Client: The target is RegX3, an OmpR-family response regulator from Flavobacterium. Its site mixes greasy side chains on a helix and a loop with charged and polar neighbors. How does a 91-residue minibinder cover the grease while satisfying the polar groups?

Target: MNTIPNLLIIENDTMTSDILSIILEREKFNLTIAKDGNEAISLVQKKPFDLILIAILIPPRSGLEVINYLSKNYPNIPIVALSNLADEEKTVEEAFQLGVSDFIAKPFNPNELLLRIKRLLKK

Starting binder: PTEEEEEKLAMPLRVIKPLAVYIDENPGPETPTNLEIILRLMDLYKKYINELEDPIEPAERIAKEIKRDPKLMKILKEAYEYREAERRAAQ

A model of the two together, with the target as the first chain:
């Protein structure tokens, strides 16, 4: 029997987090949702996570600061950034340089999202 | 609604469309589970539309977008029929 992965979702937009929860409940994951970076940092300090989903949102630098903290302090936890189609190439490039493991563009393809998450969890 | 609000309102449908294509192309034992996901996404959509100060015009635009997509219409019909059948079986 495999252990159930713990996923942290960092997203301040309730509609986006609700959509992610609906898609990801199709799989056997334990989901925790953080509405902002401070909540996310508090949660990672209190309990282990196997993967982090983080949306790059307004303001864009708030998401990048959280990514920087997580990649420096928790380098073994894969980070998947959820990007808006309107996000500039510079923001996406900066997140990659900060150490995100993968990017998924909004709007999500549900099967692509699940495939990328499962691949990172097996590593 | 602003351009930002229009983009947010379009997002659940943009998720539903690729899933509907997948369901249509991959019939099998997971079909009921995926239809239920579609129904939950539609329920979420209706919730956020109805939370708008003026929900009627956005709801009509979304309904027109759905009607212009025959595959989406087919899968939504199957999903709602699945929900009705489950409701009858529970009575």
């Amino acid at each position: 029997m495999n252990t159930i992965p713990n996923l942290l979702i960092i997203e301040n937009d309730t509609m986006t987090s609700d959509i992610l929860s609906i898609i990801l409940e199709r799989e056997k994951f334990n989901l925790t949702i953080a509405k902002d970076g401070n909540e996310a940092i508090s949660l990672v300090q209190k309990k282990p996570f196997d993967l982090i989903l983080i949306a790059i949102l307004i303001p864009p630098r708030s998401g990048l600061e959280v990514i920087n903290y997580l990649s420096k302090n928790y380098p073994n936890i894969p980070i998947v950034a959820l990007s808006n189609l309107a996000d500039e190439e510079k923001t996406v490039e900066e997140a990659f340089q900060l150490g995100v493991s993968d990017f998924i563009a909004k709007p999500f393809n549900p099967n692509e999202l699940l495939l990328r998450i499962k691949r990172l969890l097996k590593k | 609604p602003t351009e930002e609000e229009e983009e947010k309102l379009a997002m659940p449908l943009r998720v539903i469309k690729p899933l509907a294509v997948y369901i249509d192309e991959n019939p099998g034992p997971e079909t009921p589970t995926n239809l239920e996901i579609i129904l939950r996404l539609m329920d979420l959509y209706k919730k956020y539309i109805n939370e708008l100060e003026d929900p009627i015009e956005p709801a009509e635009r979304i309904a027109k977008e759905i009607k212009r997509d025959p595959k989406l219409m087919k899968i939504l019909k199957e999903a709602y029929e699945y929900r009705e059948a489950e409701r009858r079986a529970a009575q």

Consultant: It approaches with its first two helices. Every structure and effect here comes from computation, not experiment. Each candidate is compared with the parent, the best design so far.

Client: Which direction does binding move with Y48I?

Consultant: Downward, by prediction. The binder's Tyr48, on helix 2, rests against target Met15 and hydrogen-bonds to target Asp18. Isoleucine yields no reliable bound model, perhaps because it lacks both reach and a polar tip.

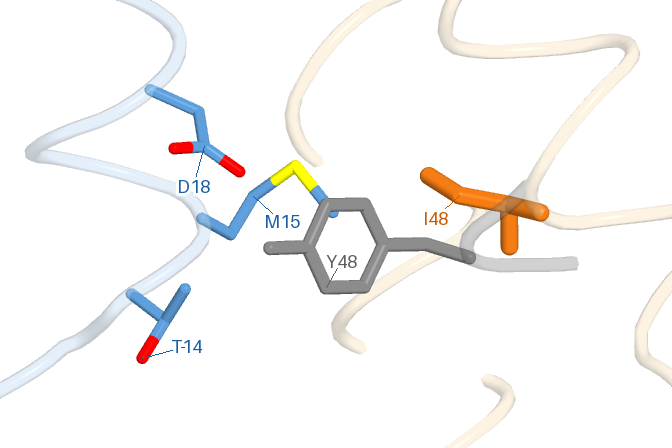
Y48I beside target Thr14, Met15 and Asp18, with the old side chain gray, the new orange and target residues blue. Dashes in these pictures mark polar contacts in a single prediction; the text goes by what most predictions agree on, which may be fewer bonds.

Client: What's the binding verdict on N34Q/I37D?

Consultant: Unfavorable: weaker predicted binding. On the parent's helix 2, Asn34 hydrogen-bonds to target Arg26 and Ile37 lies against it. An aspartate might seem to suit arginine, but this candidate cannot be placed with confidence, and neither swap can be blamed alone.

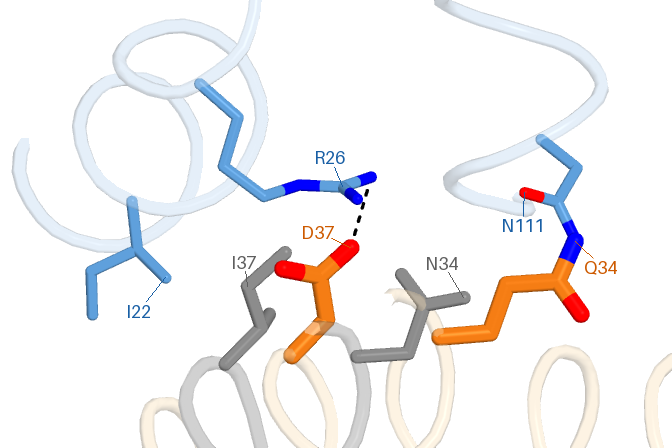
N34Q/I37D with target Ile22, Arg26 and Asn111.

Client: Would one expect L44Q/Y48F to bind less well than the parent?

Consultant: Yes, weaker binding is predicted. Binder Leu44 covers Asp18, Ile19 and Ile22 on the target helix. Glutamine brings polarity to a largely greasy spot, while phenylalanine removes the hydroxyl that binder Tyr48 offers Asp18. Either could hurt; the new contacts are uncertain.

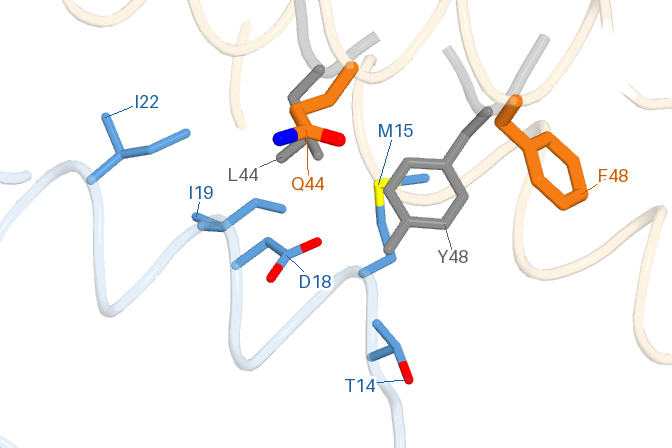
L44Q/Y48F with target Met15, Asp18, Ile19 and Ile22.

Client: Verdict on P18F?

Consultant: Highly beneficial in the predictions, so this becomes the parent. Pro18, on binder helix 1, only grazes target Asn109, whereas phenylalanine spreads across the target loop at Pro107, Phe108 and Asn109. Covering that loop probably explains the gain, although binder Val15 loses touch with target Ile19.

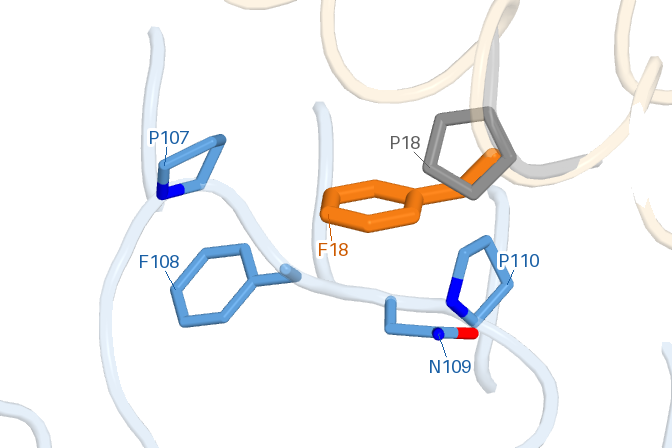
P18F with target Pro107, Phe108, Asn109 and Pro110.

Client: Which way does binding go with M11F/Y48K?

Consultant: Downward, as modelled. Binder Met11 touches target Ile19, Lys106 and Pro107, and phenylalanine adds Thr16 and Phe108. Binder Lys48 keeps target Met15, loses Thr14 and trades the hydrogen bond to Asp18 for a salt bridge. These contacts don't readily explain the decline.

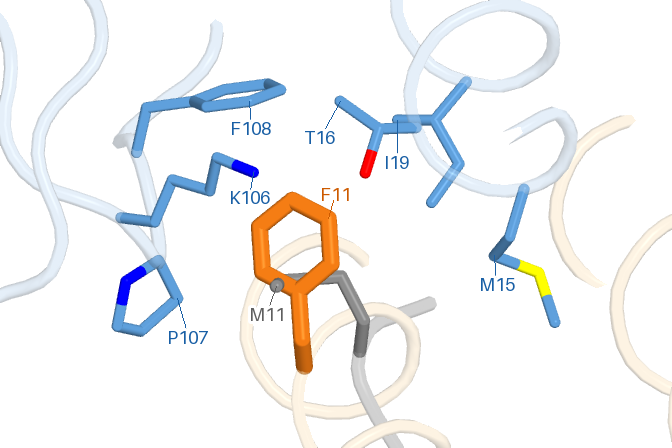
M11F with target Thr16, Ile19, Lys106, Pro107 and Phe108.

Client: What's the binding verdict on V15W?

Consultant: Very unfavorable: much weaker binding is expected. Val15, on binder helix 1, sits against target Pro110. Tryptophan gives no trustworthy complex, which suggests too little room for its rings.

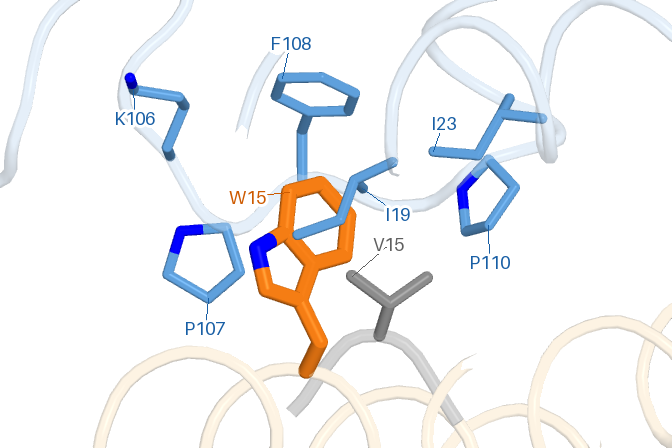
V15W with target Ile19, Phe108 and Pro110.

Client: Would one expect T33W to bind less well than the parent?

Consultant: Yes, far weaker binding is expected. Thr33, on binder helix 2, just brushes target Arg26. Tryptophan meets target Arg26 and Leu114 and hydrogen-bonds to Glu27, but the binder shifts: its Lys8 loses a salt bridge to target Asp13, and its Met11 leaves target Ile19. The local gains apparently cost more elsewhere.

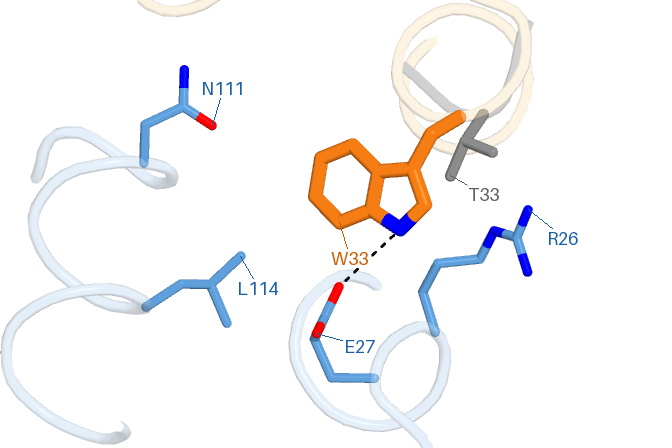
T33W with target Arg26, Glu27 and Leu114.

Client: Verdict on R14M?

Consultant: Severely detrimental, by prediction. Arg14, on binder helix 1, leans on target Pro107. Methionine could in principle pack similarly, yet no dependable placement emerges. Arginine's charge may matter, though this contact doesn't show why.

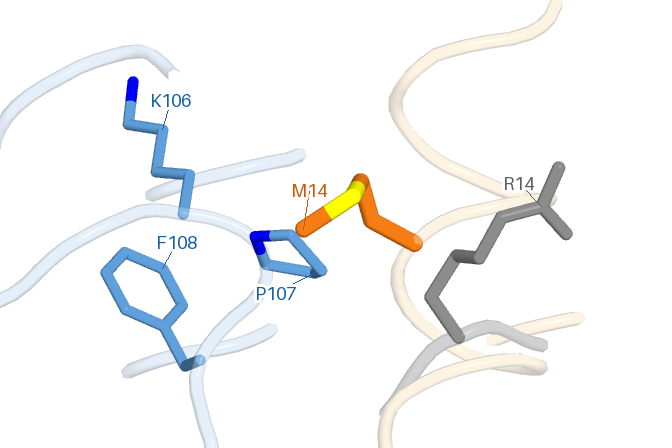
R14M laid onto the parent's pose, with target Lys106, Pro107 and Phe108.

Client: Which direction does binding move with M11F/E30G?

Consultant: Sharply downward in the computation, with no convincing bound arrangement. The parent's Met11 lies between the target's helix and loop, while its Glu30 has no lasting target contact. Glycine might loosen binder helix 2, but the swaps' effects aren't separated.

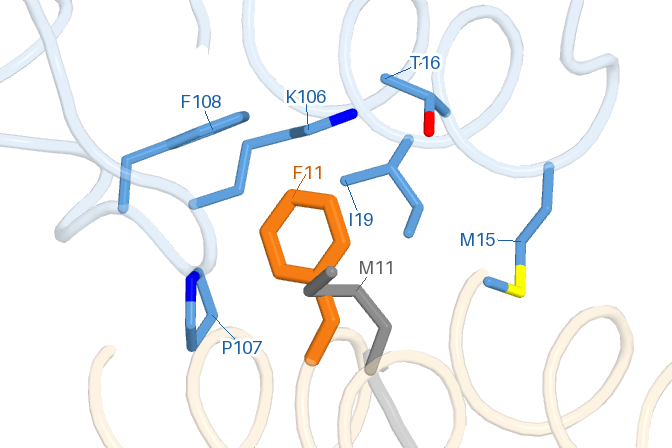
M11F with target Met15, Ile19, Lys106 and Pro107.

Client: And the binding verdict on Y22F/L41Q?

Consultant: Strongly unfavorable: much weaker modelled binding. Binder Tyr22 contacts target Asn111, and binder Leu41 covers target Ile19 and Ile22. The candidate's geometry is unresolved. An amide against those isoleucines is plausibly costly, though the lost hydroxyl could contribute.

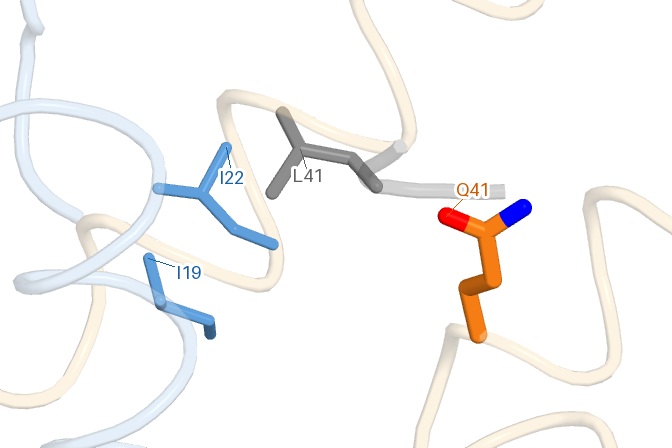
L41Q laid onto the parent's pose, with target Ile19 and Ile22.

Client: Is V15Y expected to bind less well than the parent?

Consultant: Yes, much weaker binding is predicted. Tyrosine gives up valine's contact with target Pro110 and reaches Ile19, Pro107 and Phe108. Meanwhile binder Lys8 loses target Asp13, and binder Met11 loses target Lys106. As with tryptophan, bulk here seems to upset the fit.

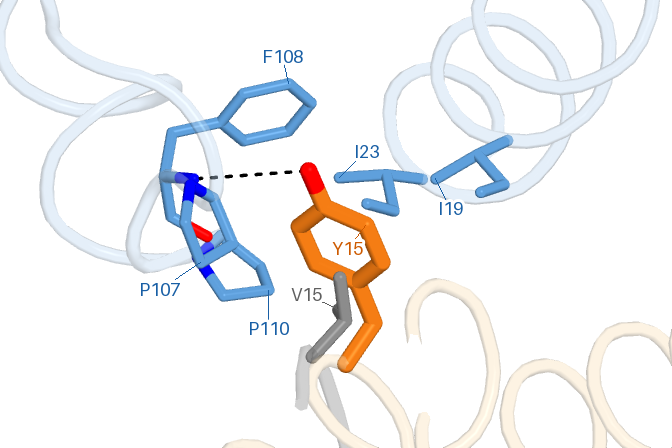
V15Y with target Ile19, Pro107, Phe108 and Pro110.

Client: Verdict on M11F/P12L?

Consultant: Beneficial, as computed, and both swaps join the parent. Binder Phe11 again adds target Thr16 and Phe108 to methionine's contacts. Binder Leu12 touches target Met15 and Ile19 as proline does, but may make a steadier helix 1. Earlier candidates carrying Phe11 fare worse, so its company appears to matter.

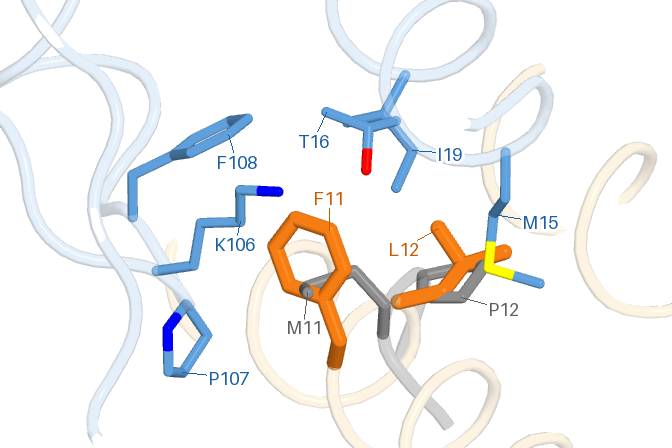
M11F/P12L with target Met15, Thr16, Ile19 and Phe108.

Client: Where does binding move with Y48K alone?

Consultant: Nowhere; predicted binding stays about flat, and the parent keeps Tyr48. Lysine still lies against target Met15 but loses tyrosine's hydrogen bonds to that residue's backbone and to target Asp18, so these look dispensable here. This candidate differs from the earlier M11F/Y48K only by P12L, which suggests that the leucine helps.

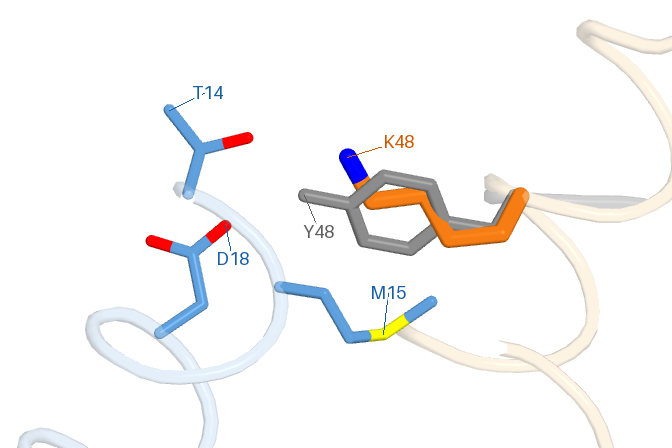
Y48K with target Thr14, Met15 and Asp18.

Client: What's the binding verdict on F18M/R40N?

Consultant: Unfavorable: weaker binding is predicted. In this parent, Phe18 touches target Phe108, Asn109 and Pro110; methionine lets go of Pro110. On binder helix 2, Asn40 retains target Ile22 but loses arginine's salt bridge to Glu25. Reduced loop coverage, the broken charge pair or both could be responsible.

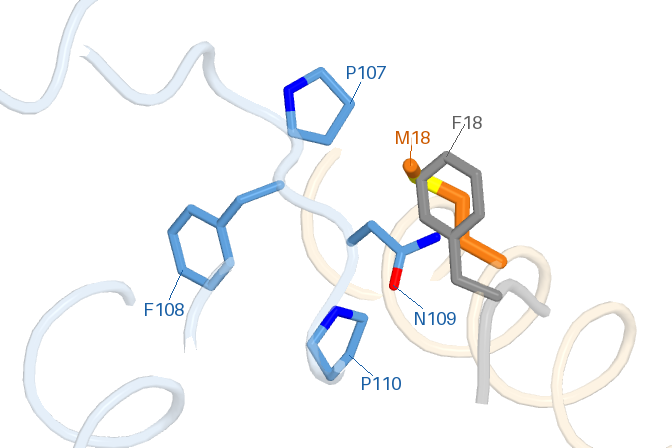
F18M with target Pro107, Phe108, Asn109 and Pro110.

Client: Would one expect Y22D/Y45L to bind less well than the parent?

Consultant: No, better binding is expected, and both swaps carry forward. Binder Asp22 keeps tyrosine's contact with target Asn111 and adds hydrogen bonds to Asn109 and Asn111, fitting partners for a carboxylate. Binder position 45 makes no consistent target contact before or after. The new bonds are a plausible cause, but Leu45 could contribute indirectly.

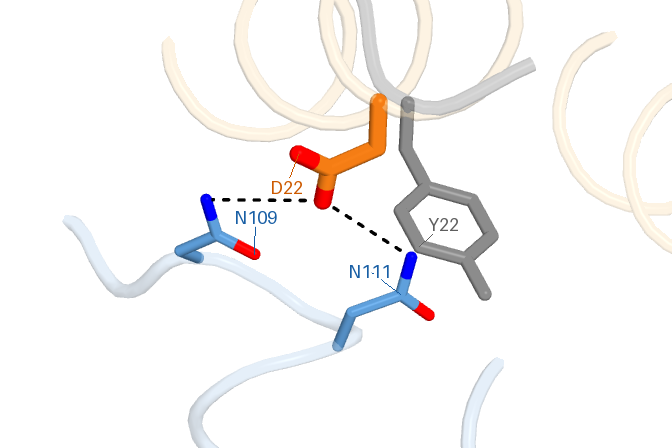
Y22D with target Asn109 and Asn111.

Client: Verdict on V21T/K64R?

Consultant: Neutral, by prediction, so the parent stands. Binder positions 21, on helix 1, and 64, on helix 3, have no persistent target contact in either form, which probably explains why little changes.

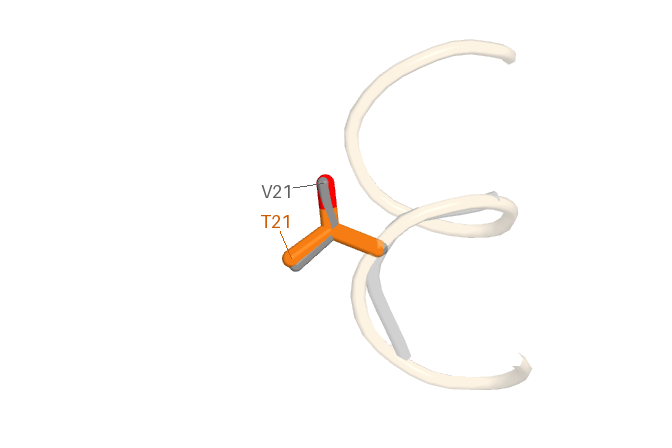
V21T, with no target residue close enough to be drawn.

Client: Which design comes out best overall?

Consultant: The one carrying M11F/P12L/P18F/Y22D/Y45L. It is predicted to bind far better than the start, with a confidently modelled interface.

Final binder: PTEEEEEKLAFLLRVIKFLAVDIDENPGPETPTNLEIILRLMDLLKKYINELEDPIEPAERIAKEIKRDPKLMKILKEAYEYREAERRAAQ

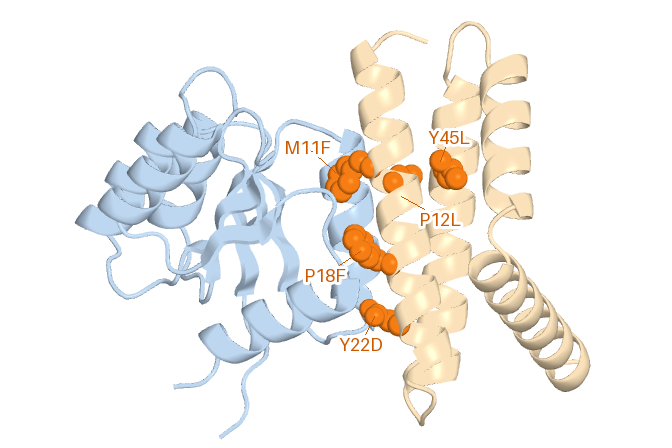
The whole final complex, target pale blue and binder pale orange, with side chains that differ from the start as orange spheres.

Client: So what does this target want from a binder?

Consultant: The predictions favor a hydrophobic center with matched polar edges. On binder helix 1, they favor aromatic Phe18 over the target's Pro107 to Asn109 loop, the clearest single gain. Binder Phe11 and Leu12 together cover target Met15, Ile19 and the neighboring loop, while compact Val15 suits target Pro110. On binder helix 2, Leu41 and Leu44 supply nonpolar surface for target Ile19 and Ile22.

Around the edges, the favored design pairs its Lys8 with target Asp13, its Asp22 with target Asn109 and Asn111, its Asn34 and Ile37 with target Arg26, and its Arg40 with target Glu25. With Leu12 present, binder position 48 accepts tyrosine or lysine, both long and polar-tipped.

The predictions argue against large aromatics at binder position 15, tryptophan at 33, methionine at 14 and isoleucine at 48. Polar replacements at 37, 41 and 44 also look risky, though they appear only in paired swaps. Extra contacts from one side chain are best avoided when they displace those the binder already makes.